The target is the quinol monooxygenase YgiN from Nocardioidaceae, or possibly one domain of it.

Target sequence: MINVTAAITVKPGQGPALEAAFAAARPDTLQEPGCLRYDLQRVRRSDDRYLVLETWASPAALKEHGSTERFADFGKALSEIVAGAPDVTVYEPVGEQVALG

Starting minibinder, 93 residues: SIPLPDMPPIPFRVSRKTGVAELGEDSSDKLDLTIMFHKVLFFYRRFRYENPNASADEILKAAKEFAKENGATLLASVSKDGKYFDFKLYLDQ

Predicted structure:
């Protein structure tokens, strides 16, 4: 399992646009083979800082996600509203993990 | 003397009209390369948004420079029919 965080800072006033774009992409992204988590978080007391929490069953599943039209559409929407490039971090599990959900 | 890394690449093409990526055959599943693939796609889409009048050559040069700055090598060309950018992405050794 592969955990990914994408830290996103949006331009002033663009929080609702990010939230809407993510909500539009989320249901079908969760149906992609190997997608185990795809959630948006807003940093507490922030209007413009967000974190996407992703879990993928394999590197292949994550790679295939990159080739979807939905990912391209989200990327275009993001390009209009971000203050800078998303900060993407990839994690390896350490020890036992609890089942989510 | 070898100009390219020995590691398997991610071959892909990006529609110049839609920005949608299509994976080529025998694509690597290495995690670090997969992450770099995602980074290149986002860079490309943001660059196109910020530079709507950039030429194909300017776009390919920028993408190659982005990859190089991030420890990767991107081979890039315009497809024969002009409708795609054709890419091969390698991690540097």
């Amino acid at each position: 399992m592969i955990n990914v965080t994408a830290a996103i800072t949006v331009k002033p006033g663009q929080g609702p646009a990010l939230e809407a774009a993510f909500a539009a992409a989320r249901p079908d992204t969760l149906q992609e083979p190997g997608c185990l988590r795809y959630d948006l978080q807003r940093v507490r007391r922030s209007d413009d800082r967000y974190l996407v929490l992703e879990t993928w069953a394999s590197p292949a599943a994550l790679k295939e996600h990159g080739s979807t039209e939905r990912f391209a559409d989200f990327g275009k929407a993001l390009s209009e509203i971000v203050a800078g490039a998303p900060d993407v971090t990839v994690y390896e599990p350490v020890g036992e993990q609890v089942a989510l959900g | 003397s070898i100009p390219l890394p020995d590691m398997p690449p991610i071959p892909f093409r990006v529609s110049r009209k839609t920005g949608v990526a299509e994976l080529g055959e025998d694509s690597s599943d290495k995690l670090d390369l997969t992450i770099m693939f995602h980074k290149v796609l986002f860079f490309y889409r943001r660059f196109r948004y910020e530079n709507p009048n950039a030429s194909a050559d300017e776009i390919l040069k920028a993408a190659k420079e982005f990859a190089k700055e991030n420890g990767a090598t991107l081979l890039a060309s315009v497809s024969k029919d002009g409708k795609y950018f054709d890419f091969k992405l390698y991690l540097d050794q």

The site covers a largely helical stretch of the target from Pro59 to Glu80, the loop after it, and the strand residues Ile2, Val88 and Val90. The binder meets it with its first helix and the strands and loops preceding that helix. All structures and effects here come from comparing computer predictions, not from measurements. Substitutions always refer to the binder.

## Design 1

Strand residue Leu23 touches target Lys63, Glu64 and Ser67, and loop residue Ser27 hydrogen-bonds to that lysine. In the helix, Leu31 meets target Ile2, Pro59 and Val90, and Leu41 meets Gly66. Is predicted complex formation favoured or disfavoured by Leu23Val, Ser27Pro, Leu31Phe and Leu41Met?

Result: Strongly disfavoured, with no reliable binding arrangement. Proline cannot reproduce serine's side-chain hydrogen bond, but any of these substitutions could be responsible.

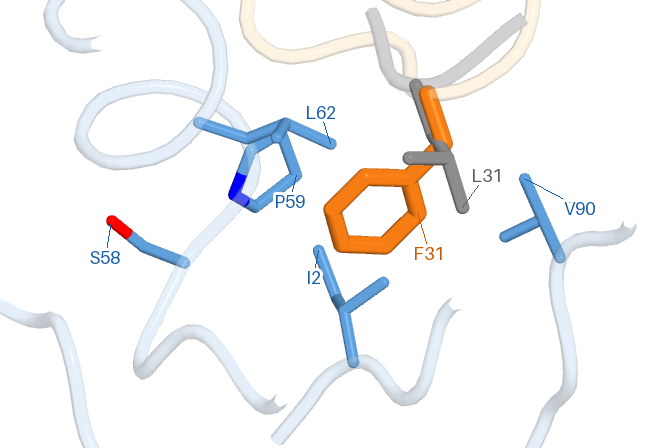
Leu31Phe, laid onto the earlier pose near target Ile2, Pro59, Leu62 and Val90, with the old side chain gray, the new one orange and the target blue. Throughout, dashed lines are the polar contacts of just the one model drawn; the text goes by what most predictions agree on, which may be fewer bonds.

## Design 2

Loop residue Asp29 rests against target Ala60 and forms a salt bridge with Lys63. Is Asp29Val bad news for predicted binding?

Result: Yes, it suffers badly. Valine only grazes target Pro59, Ala60 and Lys63, and losing the charge pairing is the likely cost.

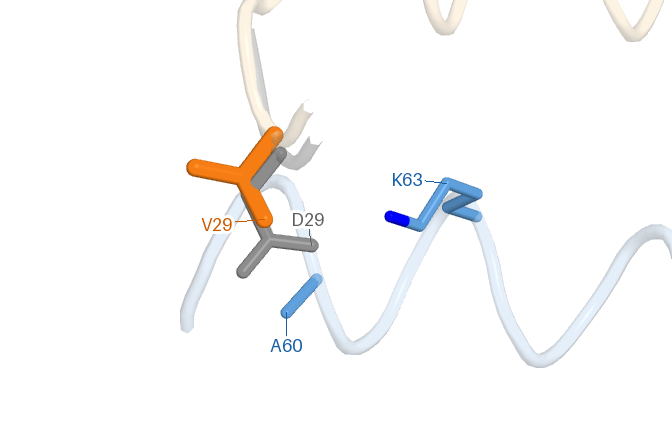
Asp29Val beside target Ala60 and Lys63.

## Design 3

Leu31 sits on the nonpolar patch of target Ile2, Pro59 and Val90. In what direction, if any, does Leu31Met move predicted binding?

Result: Downward. Methionine reaches the same partners, so contacts alone do not explain the drop. Its more flexible chain may cost more to hold still.

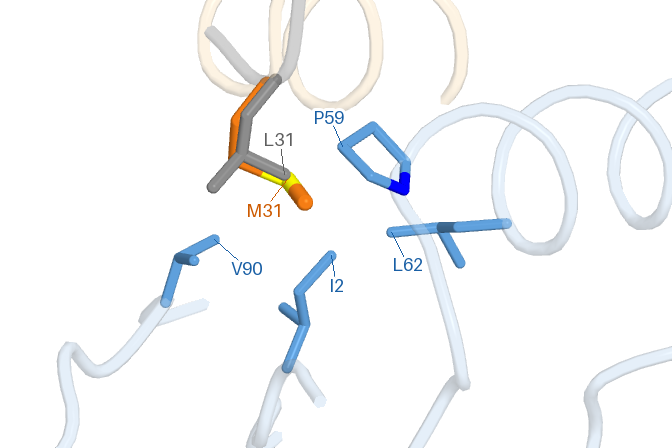
Leu31Met beside target Ile2, Pro59, Leu62 and Val90.

## Design 4

Thr34, in the helix, lies against target Leu62 and Lys63. Does Thr34Ile favour or disfavour complex formation in the prediction?

Result: It favours it, giving a new best design so far. Isoleucine keeps those partners and adds target Pro59, while binder Leu31 loses that proline and Ile35 gains target Val88. Replacing a hydroxyl with hydrocarbon probably suits this greasy spot.

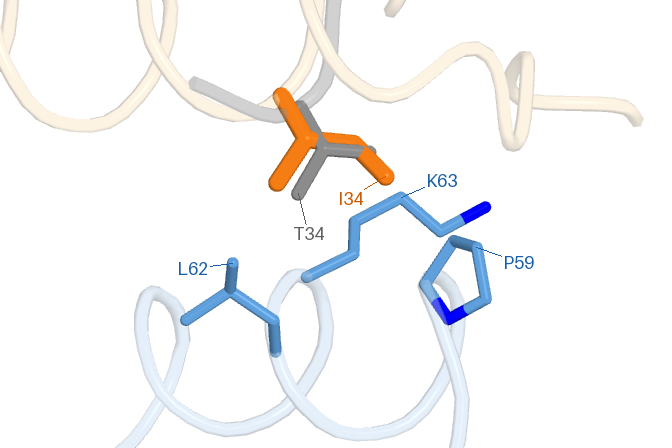
Thr34Ile beside target Pro59, Leu62 and Lys63.

## Design 5

With Ile34 carried forward, helix residue Phe37 covers target Lys63 and Gly66. Does Phe37Ile spell trouble for predicted binding?

Result: Yes, serious trouble. Isoleucine makes no lasting contact, and binder Ser27 loses its backbone hydrogen bond to target Lys63. A flat ring probably reaches the surface exposed at glycine better than a shorter, branched chain.

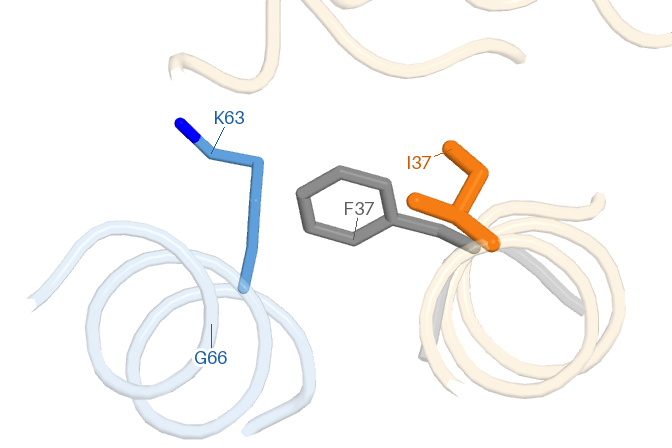
Phe37Ile beside target Lys63 and Gly66.

## Design 6

Loop residues Thr18 and Ser28 make backbone hydrogen bonds to target Lys76 and Lys63, respectively. Leu31 touches target Ile2 and Val90, and helix residue Tyr49 touches Ser79 and Glu80. Which way, if any, do Thr18Val, Ser28Glu, Leu31Gln and Tyr49Lys move predicted binding?

Result: Sharply downward, and the binder's placement becomes uncertain. Polar glutamine on a nonpolar patch is one suspect among several.

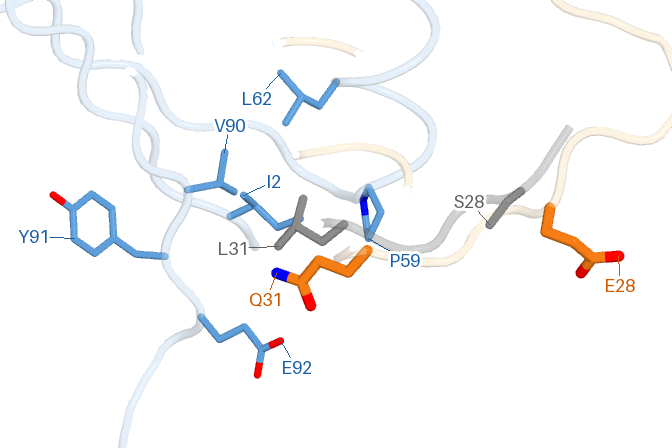
Leu31Gln and Ser28Glu with target Ile2, Pro59, Leu62, Val90, Tyr91 and Glu92.

## Design 7

Binder Ile2 lies off the interface, strand residue Val20 touches target Glu69 and Ala72, and Ser28 bonds to Lys63. Helix residue Arg45 meets target Ala72 and Gly75. Is predicted complex formation favoured or disfavoured by Ile2Leu, Val20Asn, Ser28Asp and Arg45Tyr?

Result: Neither, and the set is not kept. Tyrosine adds target Phe71 and Lys76 and a backbone hydrogen bond with Ser79. However, Asn20 misses target Ala72 and binder Phe42 changes partners, so gains and losses may cancel.

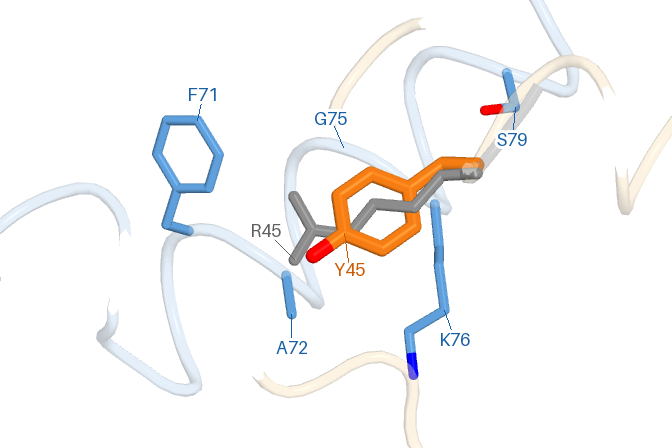
Arg45Tyr beside target Phe71, Ala72, Gly75, Lys76 and Ser79.

## Design 8

Ile34 nestles among target Pro59, Leu62 and Lys63. Is Ile34Trp bad news for modelled binding?

Result: Yes, very bad, and no convincing complex emerges. Tryptophan is probably too bulky for a space that accommodates threonine or isoleucine.

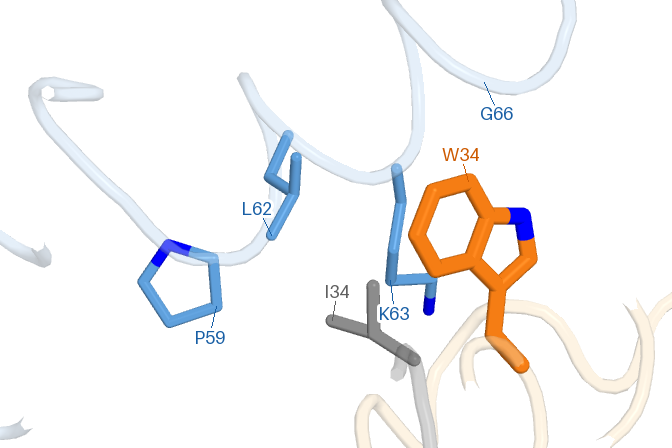
Ile34Trp beside target Pro59, Leu62, Lys63 and Gly66.

## Design 9

Helix residue Arg46 has a backbone hydrogen bond with target Ser79 and touches Ser79, Val82 and Gly84. In what direction, if any, does Arg46Lys move expected binding?

Result: It stays about level, so arginine remains. Lysine still bonds to target Ser79 and touches Val82, suggesting that arginine's particular charged tip is dispensable.

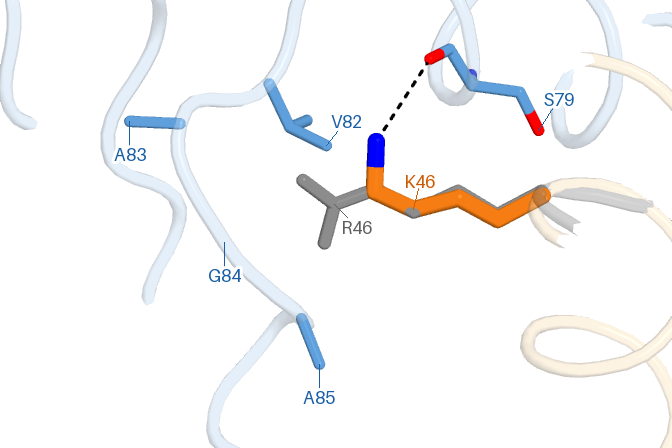
Arg46Lys beside target Ser79 and the Val82 to Ala85 loop.

## Design 10

Strand residue Gly19 skims target Ala72. Leu31 meets target Ile2 and Val90, while Ile34 and Phe37 together cover Pro59, Leu62, Lys63 and Gly66. Do Gly19Arg, Leu31Ile, Ile34Gln and Phe37Glu favour or disfavour the predicted complex?

Result: They strongly disfavour it, leaving no trustworthy pose. Making positions 34 and 37 polar plausibly undermines the packing, though individual effects cannot be separated.

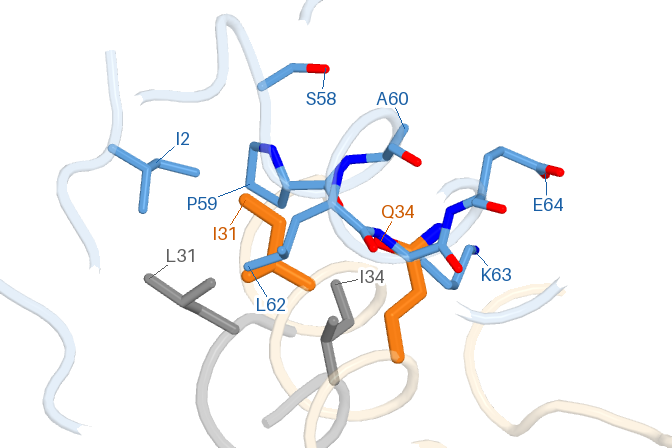
Ile34Gln and Leu31Ile, laid onto the earlier pose near target Ile2, Pro59, Leu62 and Lys63.

## Design 11

Loop residues Pro9 and Asp26 make no regular contact. His38, in the helix, touches target Leu62 and Phe71 and hydrogen-bonds to the Leu62 backbone, while Arg45 meets Ala72 and Gly75. Are Pro9Lys, Asp26Gly, His38Gln and Arg45Tyr bad news for predicted binding?

Result: No, good news: it rises, and this becomes the best design so far. Tyr45 adds target Lys76 and a backbone hydrogen bond with Ser79, Gln38 retains only Phe71, and Lys9 and Gly26 stay clear. Tyrosine's ring may suit the shallow helix face, but it also appears in the neutral design 7, so it cannot take sole credit.

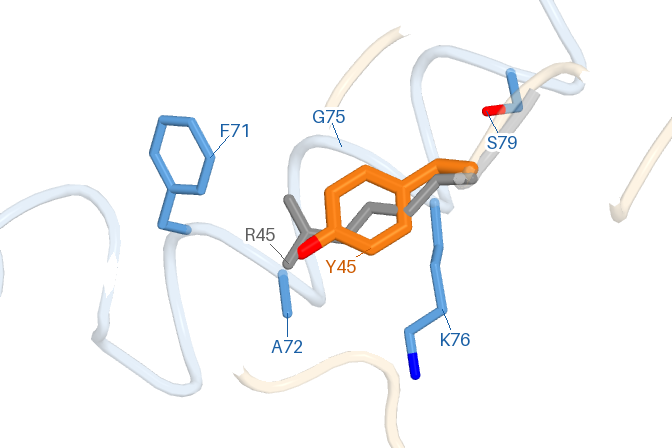
Arg45Tyr with target Phe71, Ala72, Gly75, Lys76 and Ser79.

## Design 12

Those four substitutions now join Ile34. Val20 touches target Glu69, Phe37 touches Gly66, Gln38 touches Phe71, and Arg46 meets Ser79, Val82 and Gly84. Where do Val20Ala, Phe37Tyr, Gln38Leu and Arg46Gln send predicted binding?

Result: It stays put, and none is kept. Tyr37 covers target Lys63 and Gly66 and hydrogen-bonds to Ser67, Leu38 adds Leu62, and Gln46 keeps only the backbone bond with Ser79. Preserving the ring at 37 may explain why this differs from Phe37Ile.

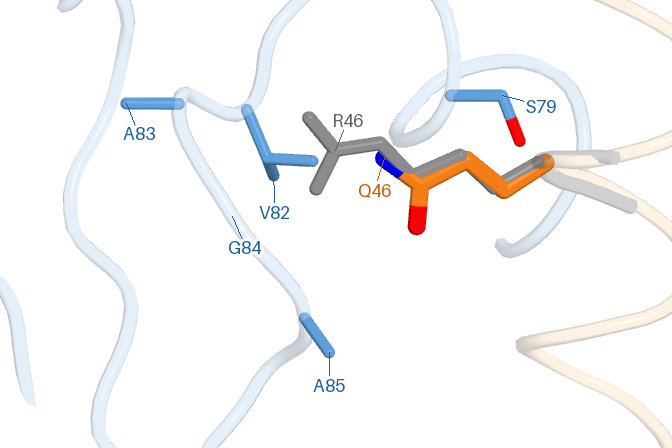
Arg46Gln beside target Ser79 and the Val82 to Ala85 loop.

## Design 13

Tyr49 leans on target Ser79 and Glu80. Is predicted complex formation favoured or disfavoured by Tyr49Lys?

Result: Neither, so tyrosine stays. Lysine touches the same residues without forming a salt bridge to the glutamate. Binder Tyr45 and Arg46 lose their backbone bonds with target Ser79, suggesting that these bonds contribute little.

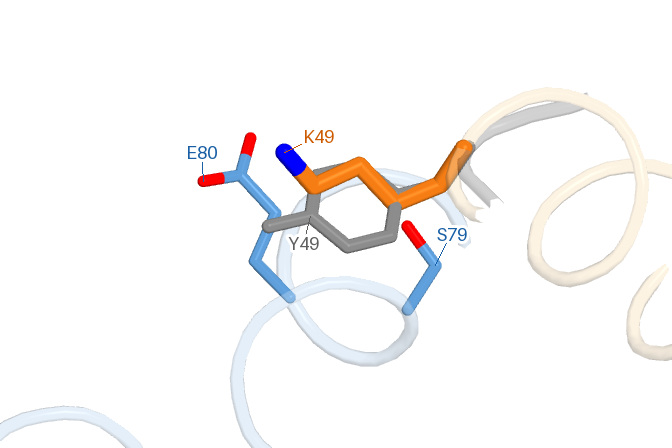
Tyr49Lys beside target Ser79 and Glu80.

## Design 14

Val20 meets target Glu69, Ser28 bonds to Lys63, Leu31 touches Ile2, Pro59 and Val90, and Arg46 meets Ser79, Val82 and Gly84. Do Val20Leu, Ser28Phe, Leu31Pro and Arg46Trp hurt predicted binding?

Result: Yes, it suffers. Leu20 adds target Thr68, but Phe28 loses the bond to Lys63, Pro31 loses Ile2, and Trp46 loses Val82 and Gly84. These losses probably outweigh the gains.

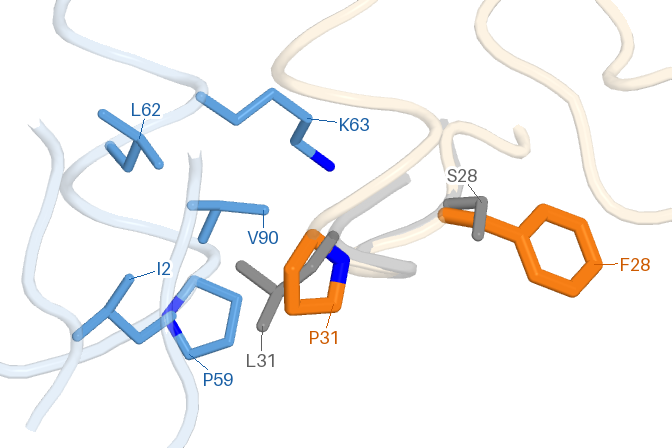
Leu31Pro and Ser28Phe with target Ile2, Pro59, Leu62, Lys63 and Val90.

## Design 15

Asp29 pairs with target Lys63, Ile34 meets Pro59, Leu62 and Lys63, Gln38 touches Phe71, and Tyr49 touches Ser79 and Glu80. In what direction, if any, do Asp29Ala, Ile34Glu, Gln38Met and Tyr49Arg move predicted binding?

Result: Steeply downward. The salt bridge disappears and Glu34 loses target Leu62, although Met38 reaches it and Arg49 keeps tyrosine's partners. The missing charge pair and an acid in a greasy spot are both plausible causes.

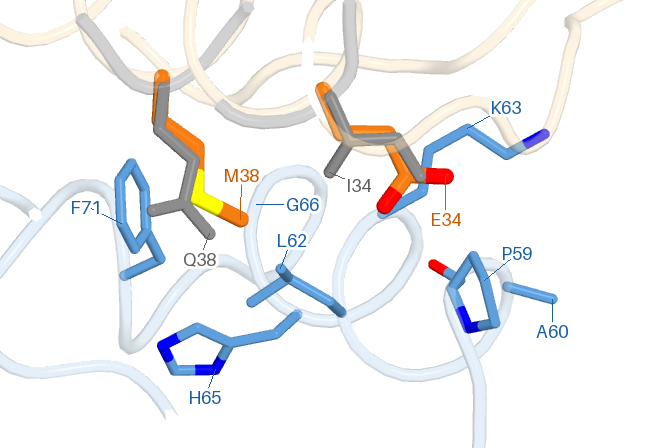
Ile34Glu and Gln38Met with target Pro59, Leu62, Lys63 and Phe71.

## Design 16

Leu23 spans target Lys63, Glu64 and Ser67. Leu31 meets target Ile2, Pro59 and Val90, Leu41 now touches Phe71, and Tyr49 meets Ser79 and Glu80. Is the predicted complex favoured or disfavoured by Leu23Val, Leu31Met, Leu41Phe and Tyr49Trp?

Result: Strongly disfavoured. Val23 only brushes target Ser67, and binder Ser27 loses its backbone bond to Lys63. The other replacements keep their partners, with Met31 adding target Leu62. Valine's shorter reach may compound the methionine penalty seen in design 3.

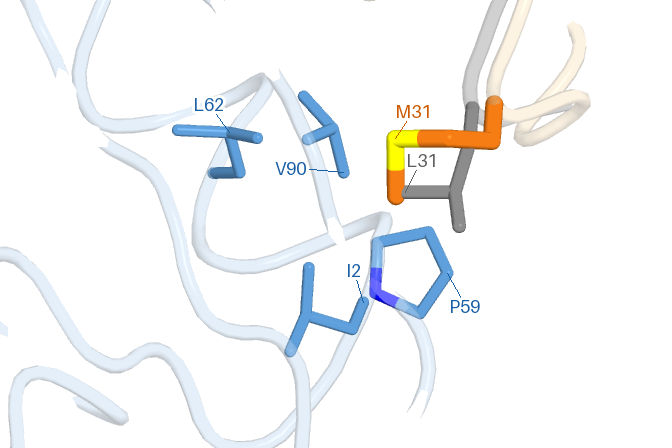
Leu31Met with target Ile2, Pro59, Leu62 and Val90.

## Design 17

Strand residue Ile10 skims target Lys63, to which Ser27 hydrogen-bonds. Phe37 covers target Gly66, and Tyr45 meets Ala72, Gly75, Lys76 and Ser79. Are Ile10Met, Ser27Asp, Phe37Glu and Tyr45Arg bad news for predicted binding?

Result: Yes, it falls a long way. Met10 touches target Lys63 and Glu37 forms a salt bridge with it, but Asp27 disengages, binder Ser28 loses its bond, and Arg45 keeps only target Ala72. A new charge pair apparently cannot replace the lost hydrogen bonds and ring contacts.

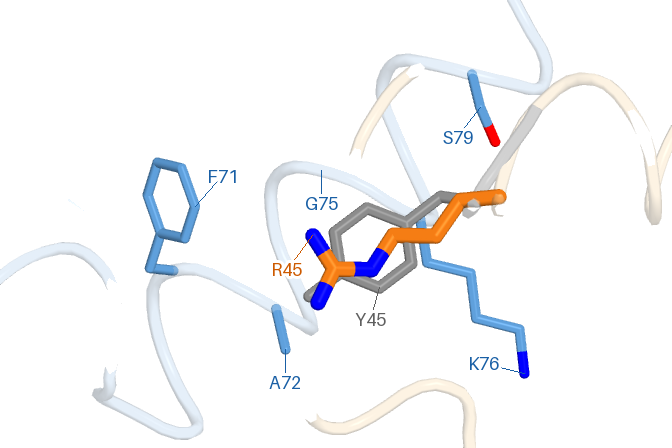
Tyr45Arg beside target Phe71, Ala72, Gly75, Lys76 and Ser79.

## Design 18

Helix residue Ile35 rests on target Val88 and Val90. Which way, if any, does Ile35Leu shift predicted binding?

Result: Neither way, and isoleucine stays. Leucine touches the same valines, so nonpolar character probably matters more here than branching.

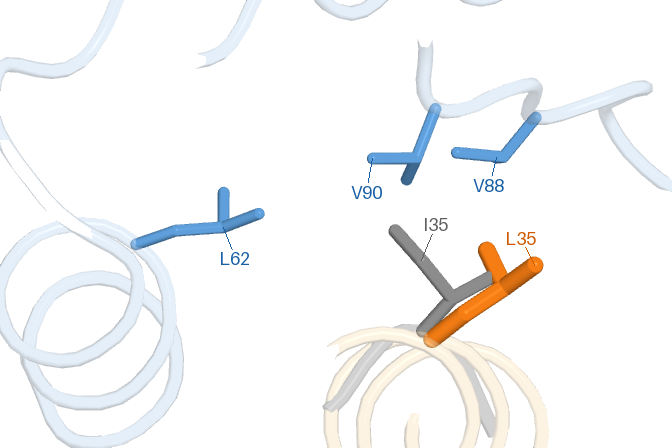
Ile35Leu beside target Leu62, Val88 and Val90.

## Design 19

Arg46, now next to Tyr45, has a backbone bond with target Ser79 and touches Val82 and Gly84. Is predicted complex formation favoured or disfavoured by Arg46Lys in this setting?

Result: Neither, so arginine remains. Lysine keeps only the backbone bond, suggesting that the loop contacts add little.

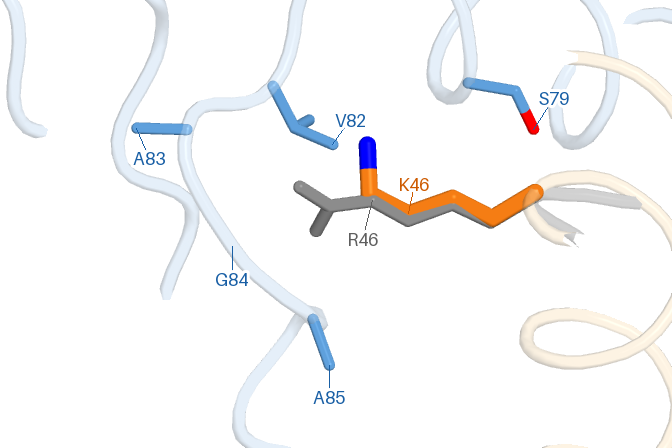
Arg46Lys with target Ser79 and the Val82 to Ala85 loop.

## What the target wants

The best overall is design 11, carrying Pro9Lys, Asp26Gly, Thr34Ile, His38Gln and Arg45Tyr. It is predicted to bind far better than the start, with a confidently modelled interface.

Final sequence: SIPLPDMPKIPFRVSRKTGVAELGEGSSDKLDLIIMFQKVLFFYYRFRYENPNASADEILKAAKEFAKENGATLLASVSKDGKYFDFKLYLDQ

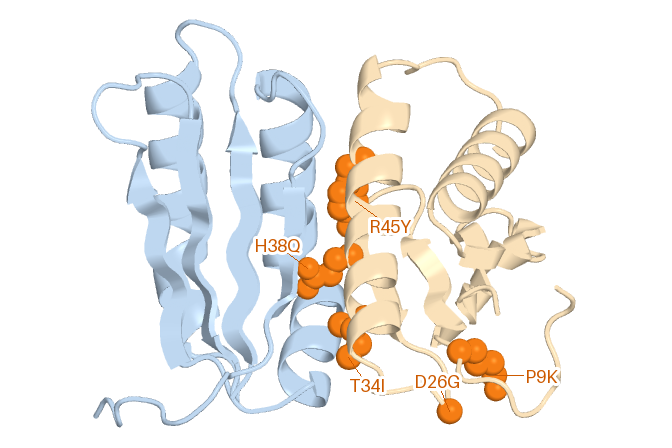
The final complex, with the target pale blue, the binder pale orange and side chains that differ from the start as orange spheres.

The predictions favor a binder that surrounds target Lys63, with Asp29 supplying a negative charge and, less certainly, Ser27 and Ser28 supplying hydrogen bonds and Leu23 packing alongside. They favor medium-sized nonpolar side chains against target Ile2, Pro59, Leu62, Val88 and Val90: leucine at binder position 31, isoleucine at 34, and either at 35. Position 37 appears to need an aromatic ring over target Gly66.

Tyr45 and Gln38 belong to the best combination, though their separate contributions are unknown. Positions 46 and 49 tolerate lysine without gain. The predictions argue against valine at 29, methionine at 31, tryptophan at 34 and isoleucine at 37. More tentatively, since the evidence comes from combined substitutions, they discourage shortening Leu23, replacing Ser27, or putting strongly polar side chains at 31, 34 or 37.